# Reading a minibinder's interface with a PIN domain

The target is a PIN domain-containing protein from Gammaproteobacteria: MDGIDTSVLIRYLVKDDLSQYQQALTLLKALPKIYLSPIVLVETAWVLSHFYKVKADKQCNKLRELLCLDCIMTDDRQAVLSAIEDYANGYDFADAMIGHHNTLKKCKTTWTFDRKASKLAEFSRIETPLSS

The starting design is an 85-residue minibinder: SRTLADIAREKARQLEREAEGLTTKEKLELFYERRRKLQRFIEDSLRANGRDPDEYMFEILAAFKLFHKLRGEISDRVAAAERAQ

Co-folded model of the target and the binder:
């Protein structure tokens, strides 16, 4: 089973370099299984946001279509799909990926110092009583 | 002493200076190069402590999220400060 990195996936999704898009498409058609790691998925969303200014709803459409391809393999497809829906609803994609992964590992909650991450149902914020 | 936020902030400033005047494609290539270096550093540190990086994929993801988030915030603040001049 082969993997692809963010640079290949971006060319496929954005098509801003037609030659490299065709190379990526040929690879996707030739390989029976292609692994996408959580790191690649989150980085792809980050690149689409910061370099291409693609809104999260449009990113989620592209990611859903990508996961419909039979050759695409992930560690936990249902956790990824759930994280995509959280991202579409305005939550941070990396946080959603981490939270759903941990829930599937039977964690009761994922503890965080990050206030935004704690808005996801899978997280709890560490609230340290202040000592004087 | 230097916190993780201080390190991320310094890295973000350095990337902004190096990216000045670059095309979007060149900025992406610089970003990929630096992300691969950071990943290797984290994985090497885990191995040096007897940890298997494959078992720590989501912890690595959390570290990348932190560094990218702080870099984005610093980049936004630098851009805003430059416009105010």
């Amino acid at each position: 089973m082969d993997g692809i990195d963010t640079s290949v996936l971006i060319r496929y999704l954005v098509k801003d370099d037609l030659s490299q898009y065709q190379q990526a498409l040929t690879l996707l058609k030739a390989l029976p299984k292609i692994y996408l790691s959580p790191i690649v998925l989150v980085e792809t969303a980050w690149v689409l946001s910061h370099f291409y200014k693609v809104k999260a709803d449009k990113q989620c459409n592209k990611l859903r279509e990508l996961l419909c391809l039979d050759c695409i393999m992930t560690d936990d497809r249902q956790a990824v799909l759930s994280a995509i829906e959280d991202y579409a609803n305005g939550y941070d994609f990396a946080d959603a990926m981490i939270g759903h992964h941990n829930t599937l590992k039977k964690c009761k909650t994922t503890w965080t110092f990050d206030r935004k991450a704690s808005k996801l149902a899978e997280f709890s914020r560490i609230e340290t009583p202040l000592s004087s | 002493s230097r916190t993780l936020a201080d390190i991320a902030r310094e890295k973000a400033r350095q990337l902004e200076r190096e990216a000045e005047g670059l095309t979007t494609k060149e900025k992406l290539e610089l970003f990929y190069e630096r992300r691969r270096k950071l990943q290797r550093f984290i994985e090497d540190s885990l191995r040096a402590n007897g940890r298997d990086p494959d078992e720590y994929m989501f912890e690595i993801l959390a570290a990348f999220k932190l560094f990218h988030k702080l870099r984005g915030e610093i980049s936004d603040r630098v851009a805003a400060a430059e416009r105010a001049q």

The target's site is mostly helical. It offers nonpolar surface around P38, I39, V42 and I98, an aromatic stretch at W46, H50, F51 and Y52, and acidic groups at D5, E43, D92, D95 and D114. The binder faces it with helices 2 and 3.

Every structure here, and every gain, loss or tie, is a computed estimate rather than a measurement. Each mutant is made from, and compared with, the best design so far, called the incumbent.

## 1. K65L

Problem: Binder K65, in helix 3, touches target A94 and forms salt bridges with D95 and D114. What does K65L do?

Solution: The mutant ranks worse. It has no reliable predicted pose, but leucine presumably leaves the two acids without a charged partner.

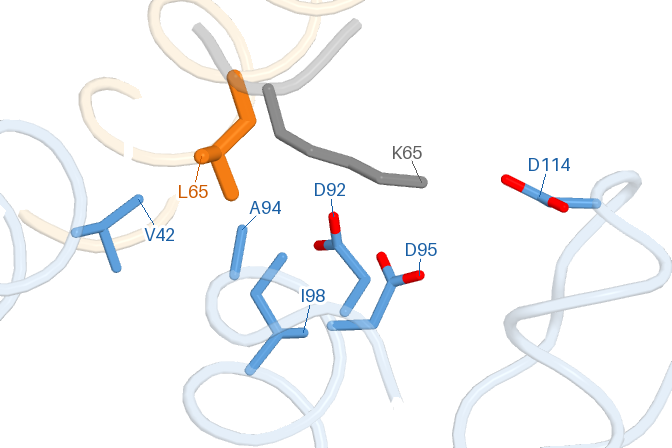
K65L near target D95 and D114, with the old side chain gray, the new one orange and target residues blue. Each close-up shows one of several predicted models, with close polar atoms joined by dashes; the text follows the consensus of the predictions, so the two can differ.

## 2. M57Q and E73R

Problem: In helix 3, M57 rests against target P38 and I39, while E73 makes no lasting contact. How do M57Q and E73R fare together?

Solution: They rank about level with the incumbent. Q57 keeps only P38, and R73 finds no steady partner.

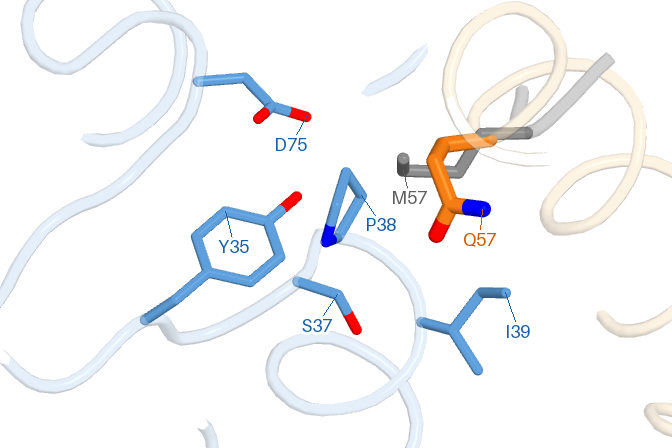
M57Q beside target P38 and I39.

## 3. Q39W

Problem: Binder Q39, in helix 2, grazes target I39. What follows from Q39W?

Solution: It scores below the incumbent and cannot be placed confidently on the target. The large indole may not fit here.

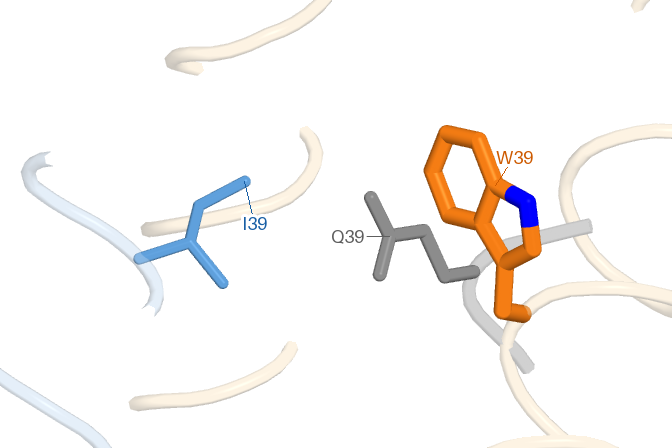
Q39W opposite target I39.

## 4. K25D

Problem: K25, in helix 2, has no consistent target contact. Does the charge reversal K25D matter?

Solution: The ranking hardly moves. D25 forms a salt bridge with target R11 but also approaches D16, so attraction and repulsion may cancel.

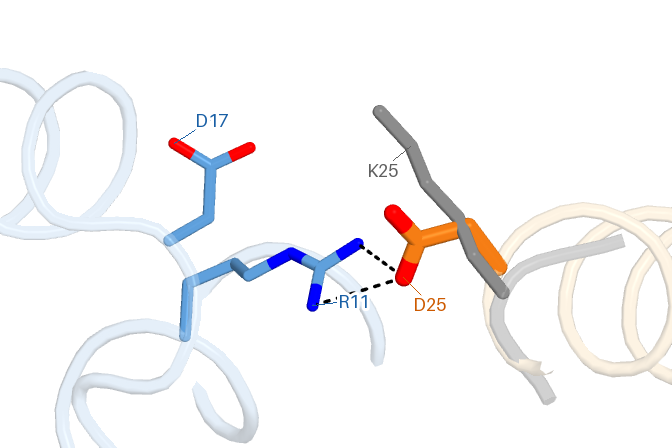
K25D with target R11 and D17.

## 5. L61Y

Problem: L61, in helix 3, nestles among target P38, I39, V42 and I98. How does L61Y compare?

Solution: The replacement is computed to be unfavorable, and no dependable pose emerges. Tyrosine is probably too bulky or too polar for this nonpolar patch.

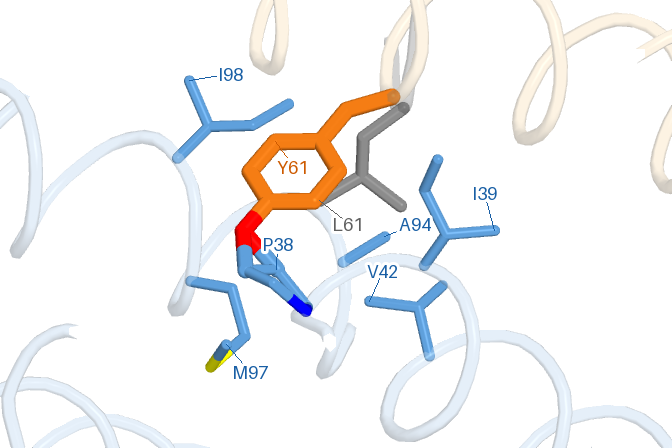
L61Y among target P38, I39, V42 and I98.

## 6. F58G

Problem: F58, in helix 3, lies against target P38, I98 and H101. What happens when F58G removes its side chain?

Solution: The mutant ranks far better and becomes the incumbent. G58 only brushes target I98, H101 and N102. Elsewhere, binder Y32, Q39 and M57 gain packing against target E43, I39 and H101 respectively, while F31 loses target F51 and L61 loses target V42. The ring may have kept the helices from settling onto the site: a residue can make contacts and still be in the way.

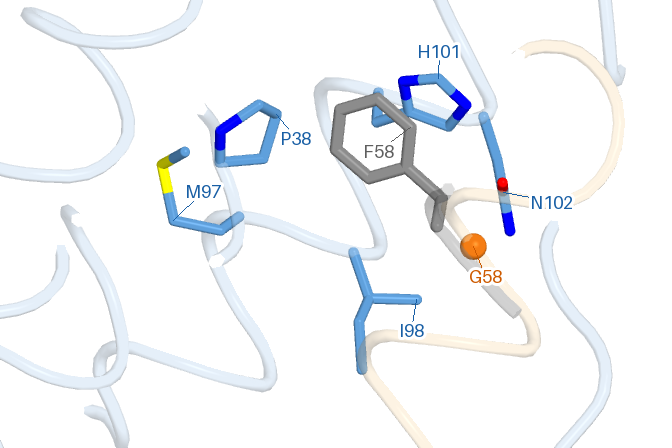
F58G beside target P38, I98, H101 and N102.

## 7. L61M and A62V

Problem: L61 now touches target P38, I39, M97 and I98, and its neighbor A62 just reaches I98. What comes of L61M with A62V?

Solution: The pair ranks worse. M61 trades target I39 for H101, V62 meets I98, and binder Y32 loses target E43. Leucine's branched shape may fit better, though either replacement could be responsible.

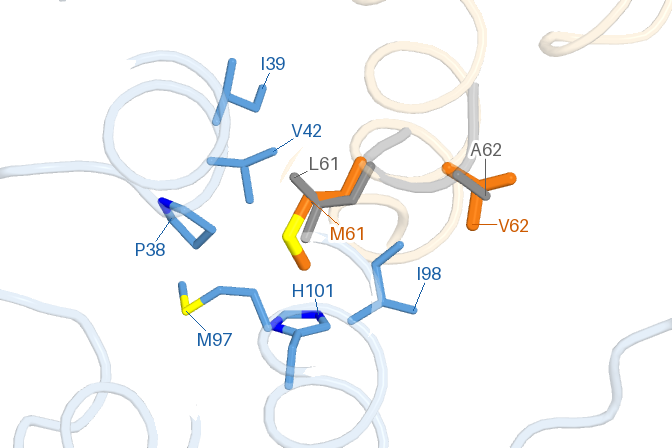
L61M and A62V near target P38, I39, I98 and H101.

## 8. R35P

Problem: R35, in helix 2, forms salt bridges with target D5 and E43. What is the effect of R35P?

Solution: It scores far below the incumbent. P35 touches E43 but makes neither bridge, and nearby contacts shift, with binder L28 and F31 both losing target V47. Proline lacks a backbone NH and likely distorts the helix, so the lost charge need not be the cause.

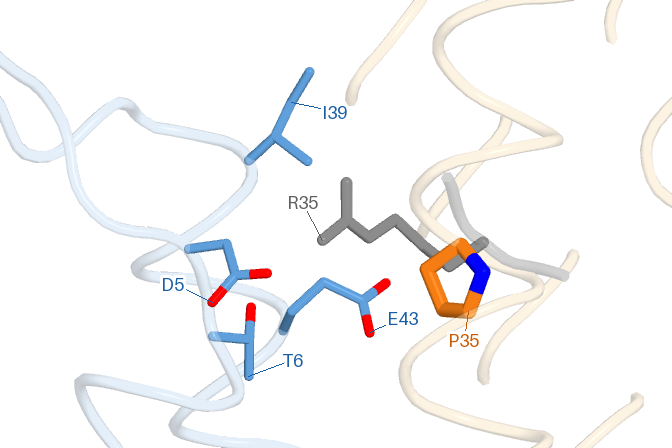
R35P with target D5 and E43.

## 9. Y32W and M57S

Problem: Y32, in helix 2, contacts target T6, S7 and E43, while M57 covers target P38, I39 and H101. Where do Y32W and M57S together rank?

Solution: They rank far worse. W32 exchanges target E43 for I10. S57 hydrogen-bonds to H101 but gives up P38 and I39. The larger ring, the lost nonpolar packing or both may be to blame.

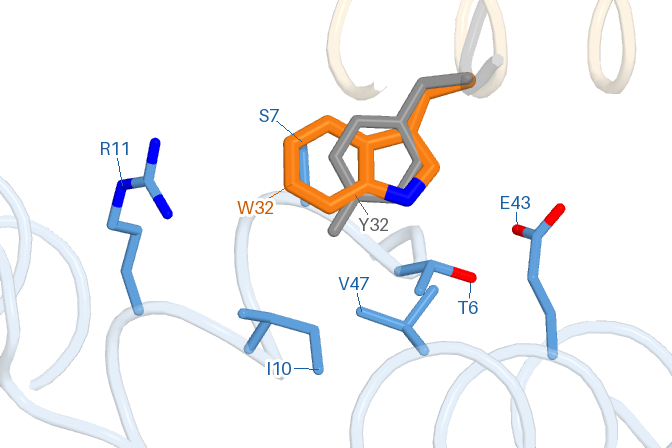
Y32W near target T6, S7, I10 and E43.

## 10. Y32F and Q39K

Problem: Y32 has those same partners, and binder Q39 leans on target I39. What about Y32F with Q39K?

Solution: This mutant is computed to be strongly unfavorable. F32 leaves target E43 for I10 and V47, K39 stays on I39, and binder M57 loses target P38. Both replacements at position 32 remove the hydroxyl, which suggests it matters, but neither is tested alone.

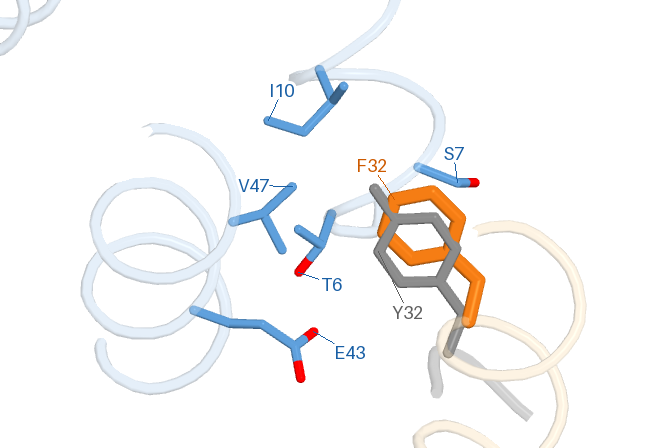
Y32F near target T6, S7, I10, E43 and V47.

## 11. K65R

Problem: K65 pairs with target D95 and D114. How does K65R, which keeps the charge, compare?

Solution: It ranks worse, although R65 retains both salt bridges and adds one to target D92. The contacts do not explain the result.

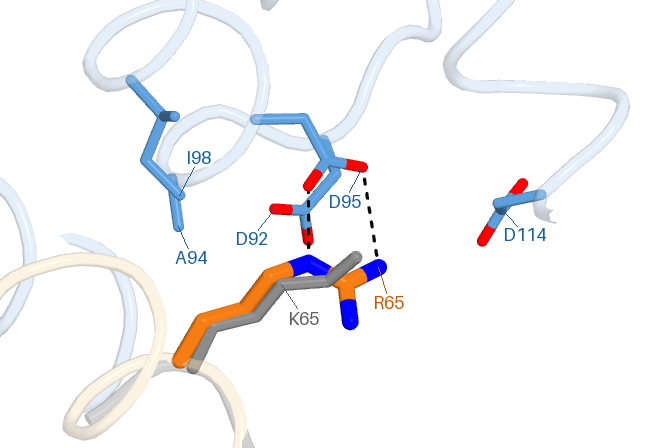
K65R among target D92, D95 and D114.

## 12. K27F and R35S

Problem: In helix 2, K27 skims target F51, and R35 bridges target D5 and E43. What do K27F and R35S do together?

Solution: The mutant scores above the incumbent, and both replacements carry forward. F27 packs against target F51. S35 gives up the salt bridges but hydrogen-bonds to target E43, as binder H68 now does, while Y32 loses its E43 contact. Aromatic packing and the new hydrogen bonds may each help, but their effects cannot be separated.

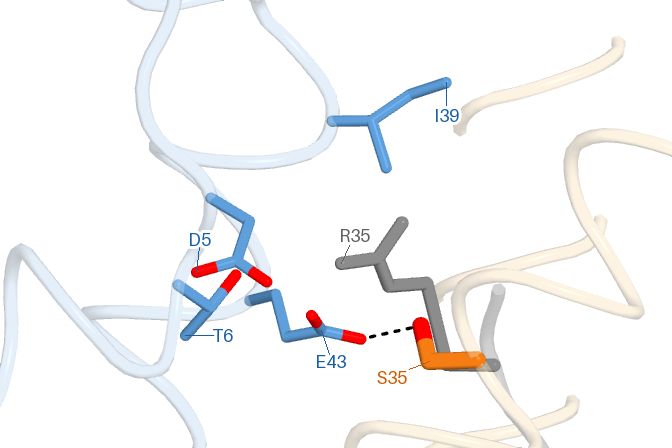
R35S with target D5 and E43.

## 13. R71A

Problem: R71, in helix 3, lies against target W46. What results from R71A?

Solution: It ranks far better, giving a new incumbent. A71 still touches W46, and binder S75, D76 and the backbone of G72 gain hydrogen bonds to target H50. Binder F31 loses target V47, and a backbone hydrogen bond between binder H68 and W46 disappears. The smaller side chain plausibly lets this end of the helix draw closer.

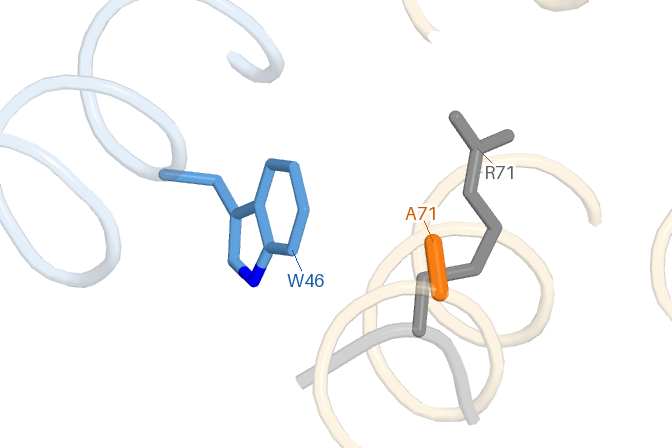
R71A beside target W46.

## 14. G72E and D76T

Problem: In helix 3, D76 and the backbone of G72 hydrogen-bond to target H50. How does G72E with D76T fare?

Solution: The result is roughly a tie. E72 lies against target W46 and H50 and hydrogen-bonds to W46, while T76 scarcely reaches H50. The new contacts may offset the lost ones.

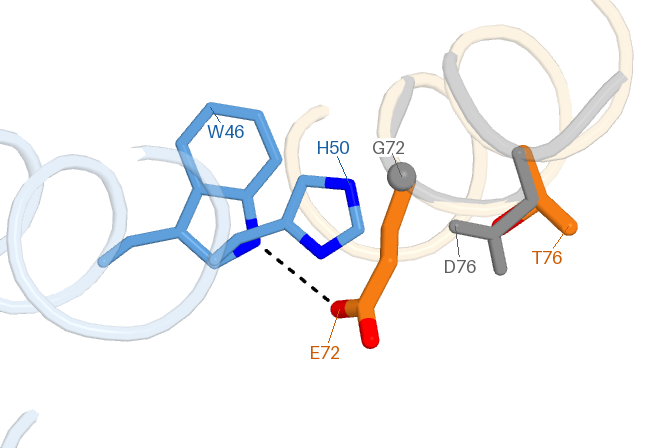
G72E and D76T with target W46 and H50.

## 15. R36E and F64Y

Problem: R36, in helix 2, forms a salt bridge with target D5, and F64, in helix 3, touches target I39. What is the effect of R36E with F64Y?

Solution: The pair is computed to be about neutral. Y64 keeps I39, while E36 puts a negative charge near D5. That bridge may contribute little, unless tyrosine compensates.

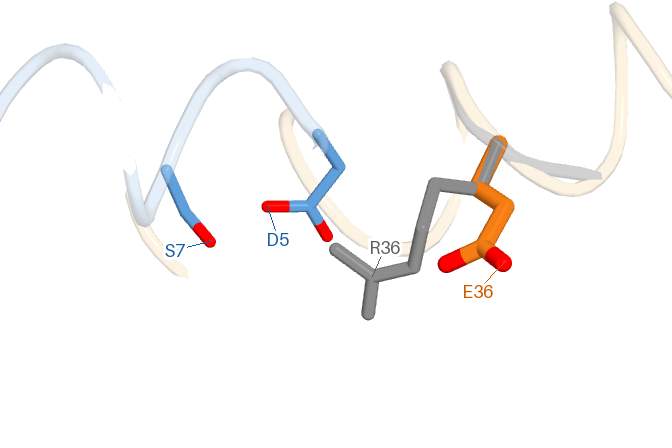
R36E near target D5 and S7.

## 16. A71I

Problem: A71 sits against target W46. Does A71I change the ranking?

Solution: Not appreciably. I71 also contacts W46, so the position seems to have room for a branched nonpolar group. Arginine's drawback may be its length or charge.

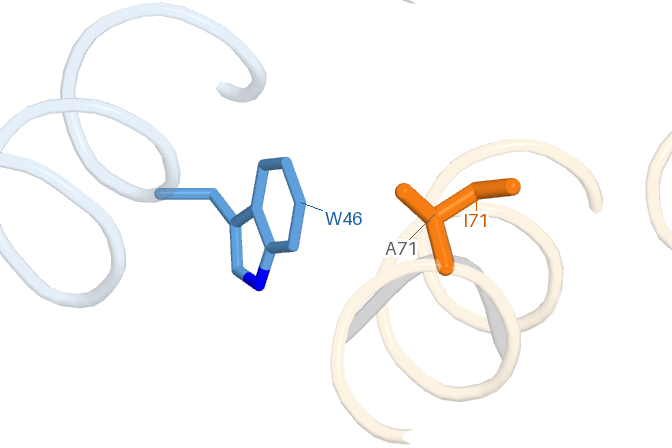
A71I beside target W46.

## 17. S75G

Problem: S75, in helix 3, hydrogen-bonds to target H50 and touches F51. Where does S75G land?

Solution: It scores about even with the incumbent. G75 loses both contacts, while binder D54 gains a backbone hydrogen bond with target K105. The serine appears dispensable.

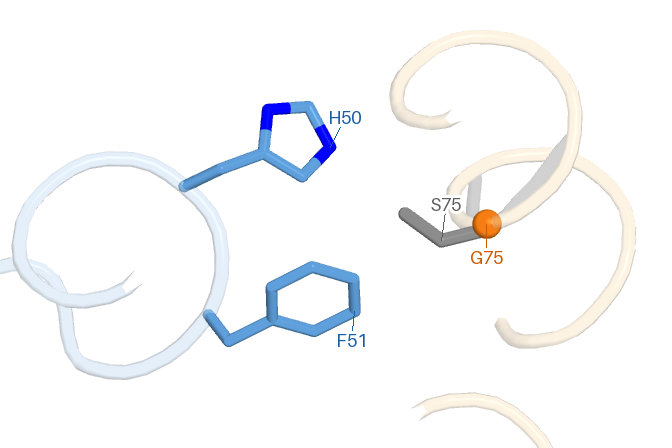
S75G with target H50 and F51.

## 18. F31R

Problem: F31, in helix 2, presses on target E43 and W46. What happens with F31R?

Solution: The mutant ranks far worse. R31 only grazes target W46 and H50 and makes no salt bridge with E43. Binder T24 and F27 lose target F51, and L28 loses target Y52. A flexible, charged side chain probably cannot support the packing around these aromatic residues.

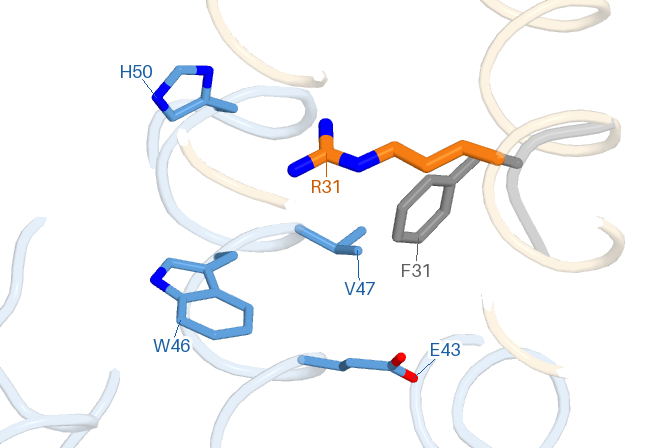
F31R near target E43, W46 and H50.

## 19. F31Y

Problem: Starting again from F31 against target E43 and W46, what does F31Y do?

Solution: It ranks alongside the incumbent, which stays. Y31 keeps both contacts and hydrogen-bonds to E43, while binder H68 loses its own bond to that acid. The ring seems to be what counts.

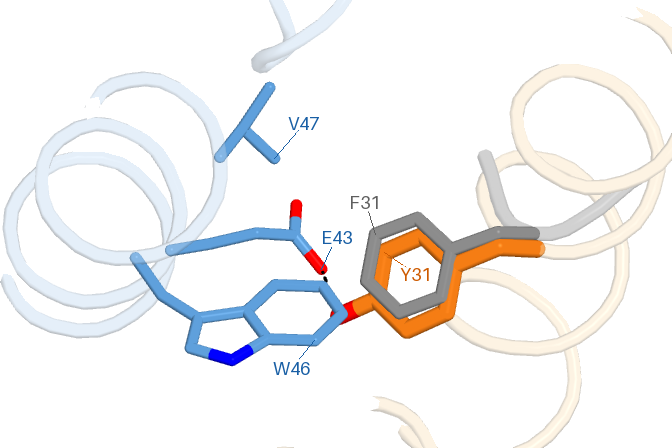
F31Y near target E43, W46 and V47.

## What the target wants

The best design is mutant 13, which carries K27F, R35S, F58G and R71A and ranks far better than the start: SRTLADIAREKARQLEREAEGLTTKEFLELFYERSRKLQRFIEDSLRANGRDPDEYMGEILAAFKLFHKLAGEISDRVAAAERAQ

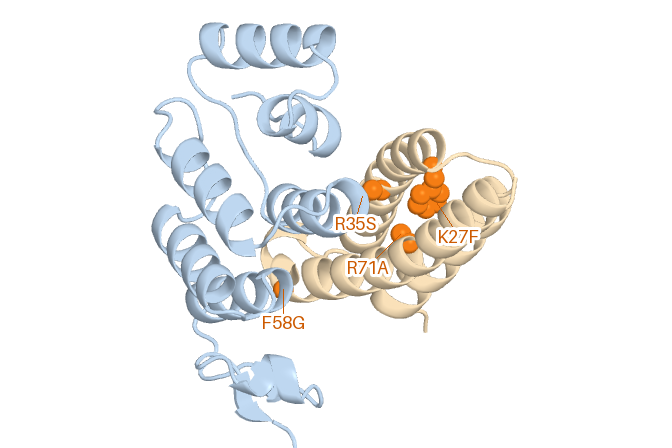
The whole final complex, with the target pale blue, the binder pale orange and side chains that differ from the start as orange spheres.

On binder helix 2, the predictions favor an aromatic ring at 31 against target W46 and, less certainly, tyrosine at 32 against T6 and S7. They also favor the combination of F27, beside target F51, and S35, hydrogen-bonded to target E43.

On helix 3, they favor leucine at 61 in the target's patch around P38, I39 and I98, and lysine at 65 for D95 and D114. Glycine is preferred to phenylalanine at 58, and alanine or isoleucine to arginine at 71. Polar contacts with target H50 tolerate some change.

The predictions argue against large aromatics at binder positions 39, 58 and 61, proline at 35, and arginine at 31, 65 or 71. Against this target, the largest computed gains come from trimming side chains, apparently so that their neighbors can reach the surface.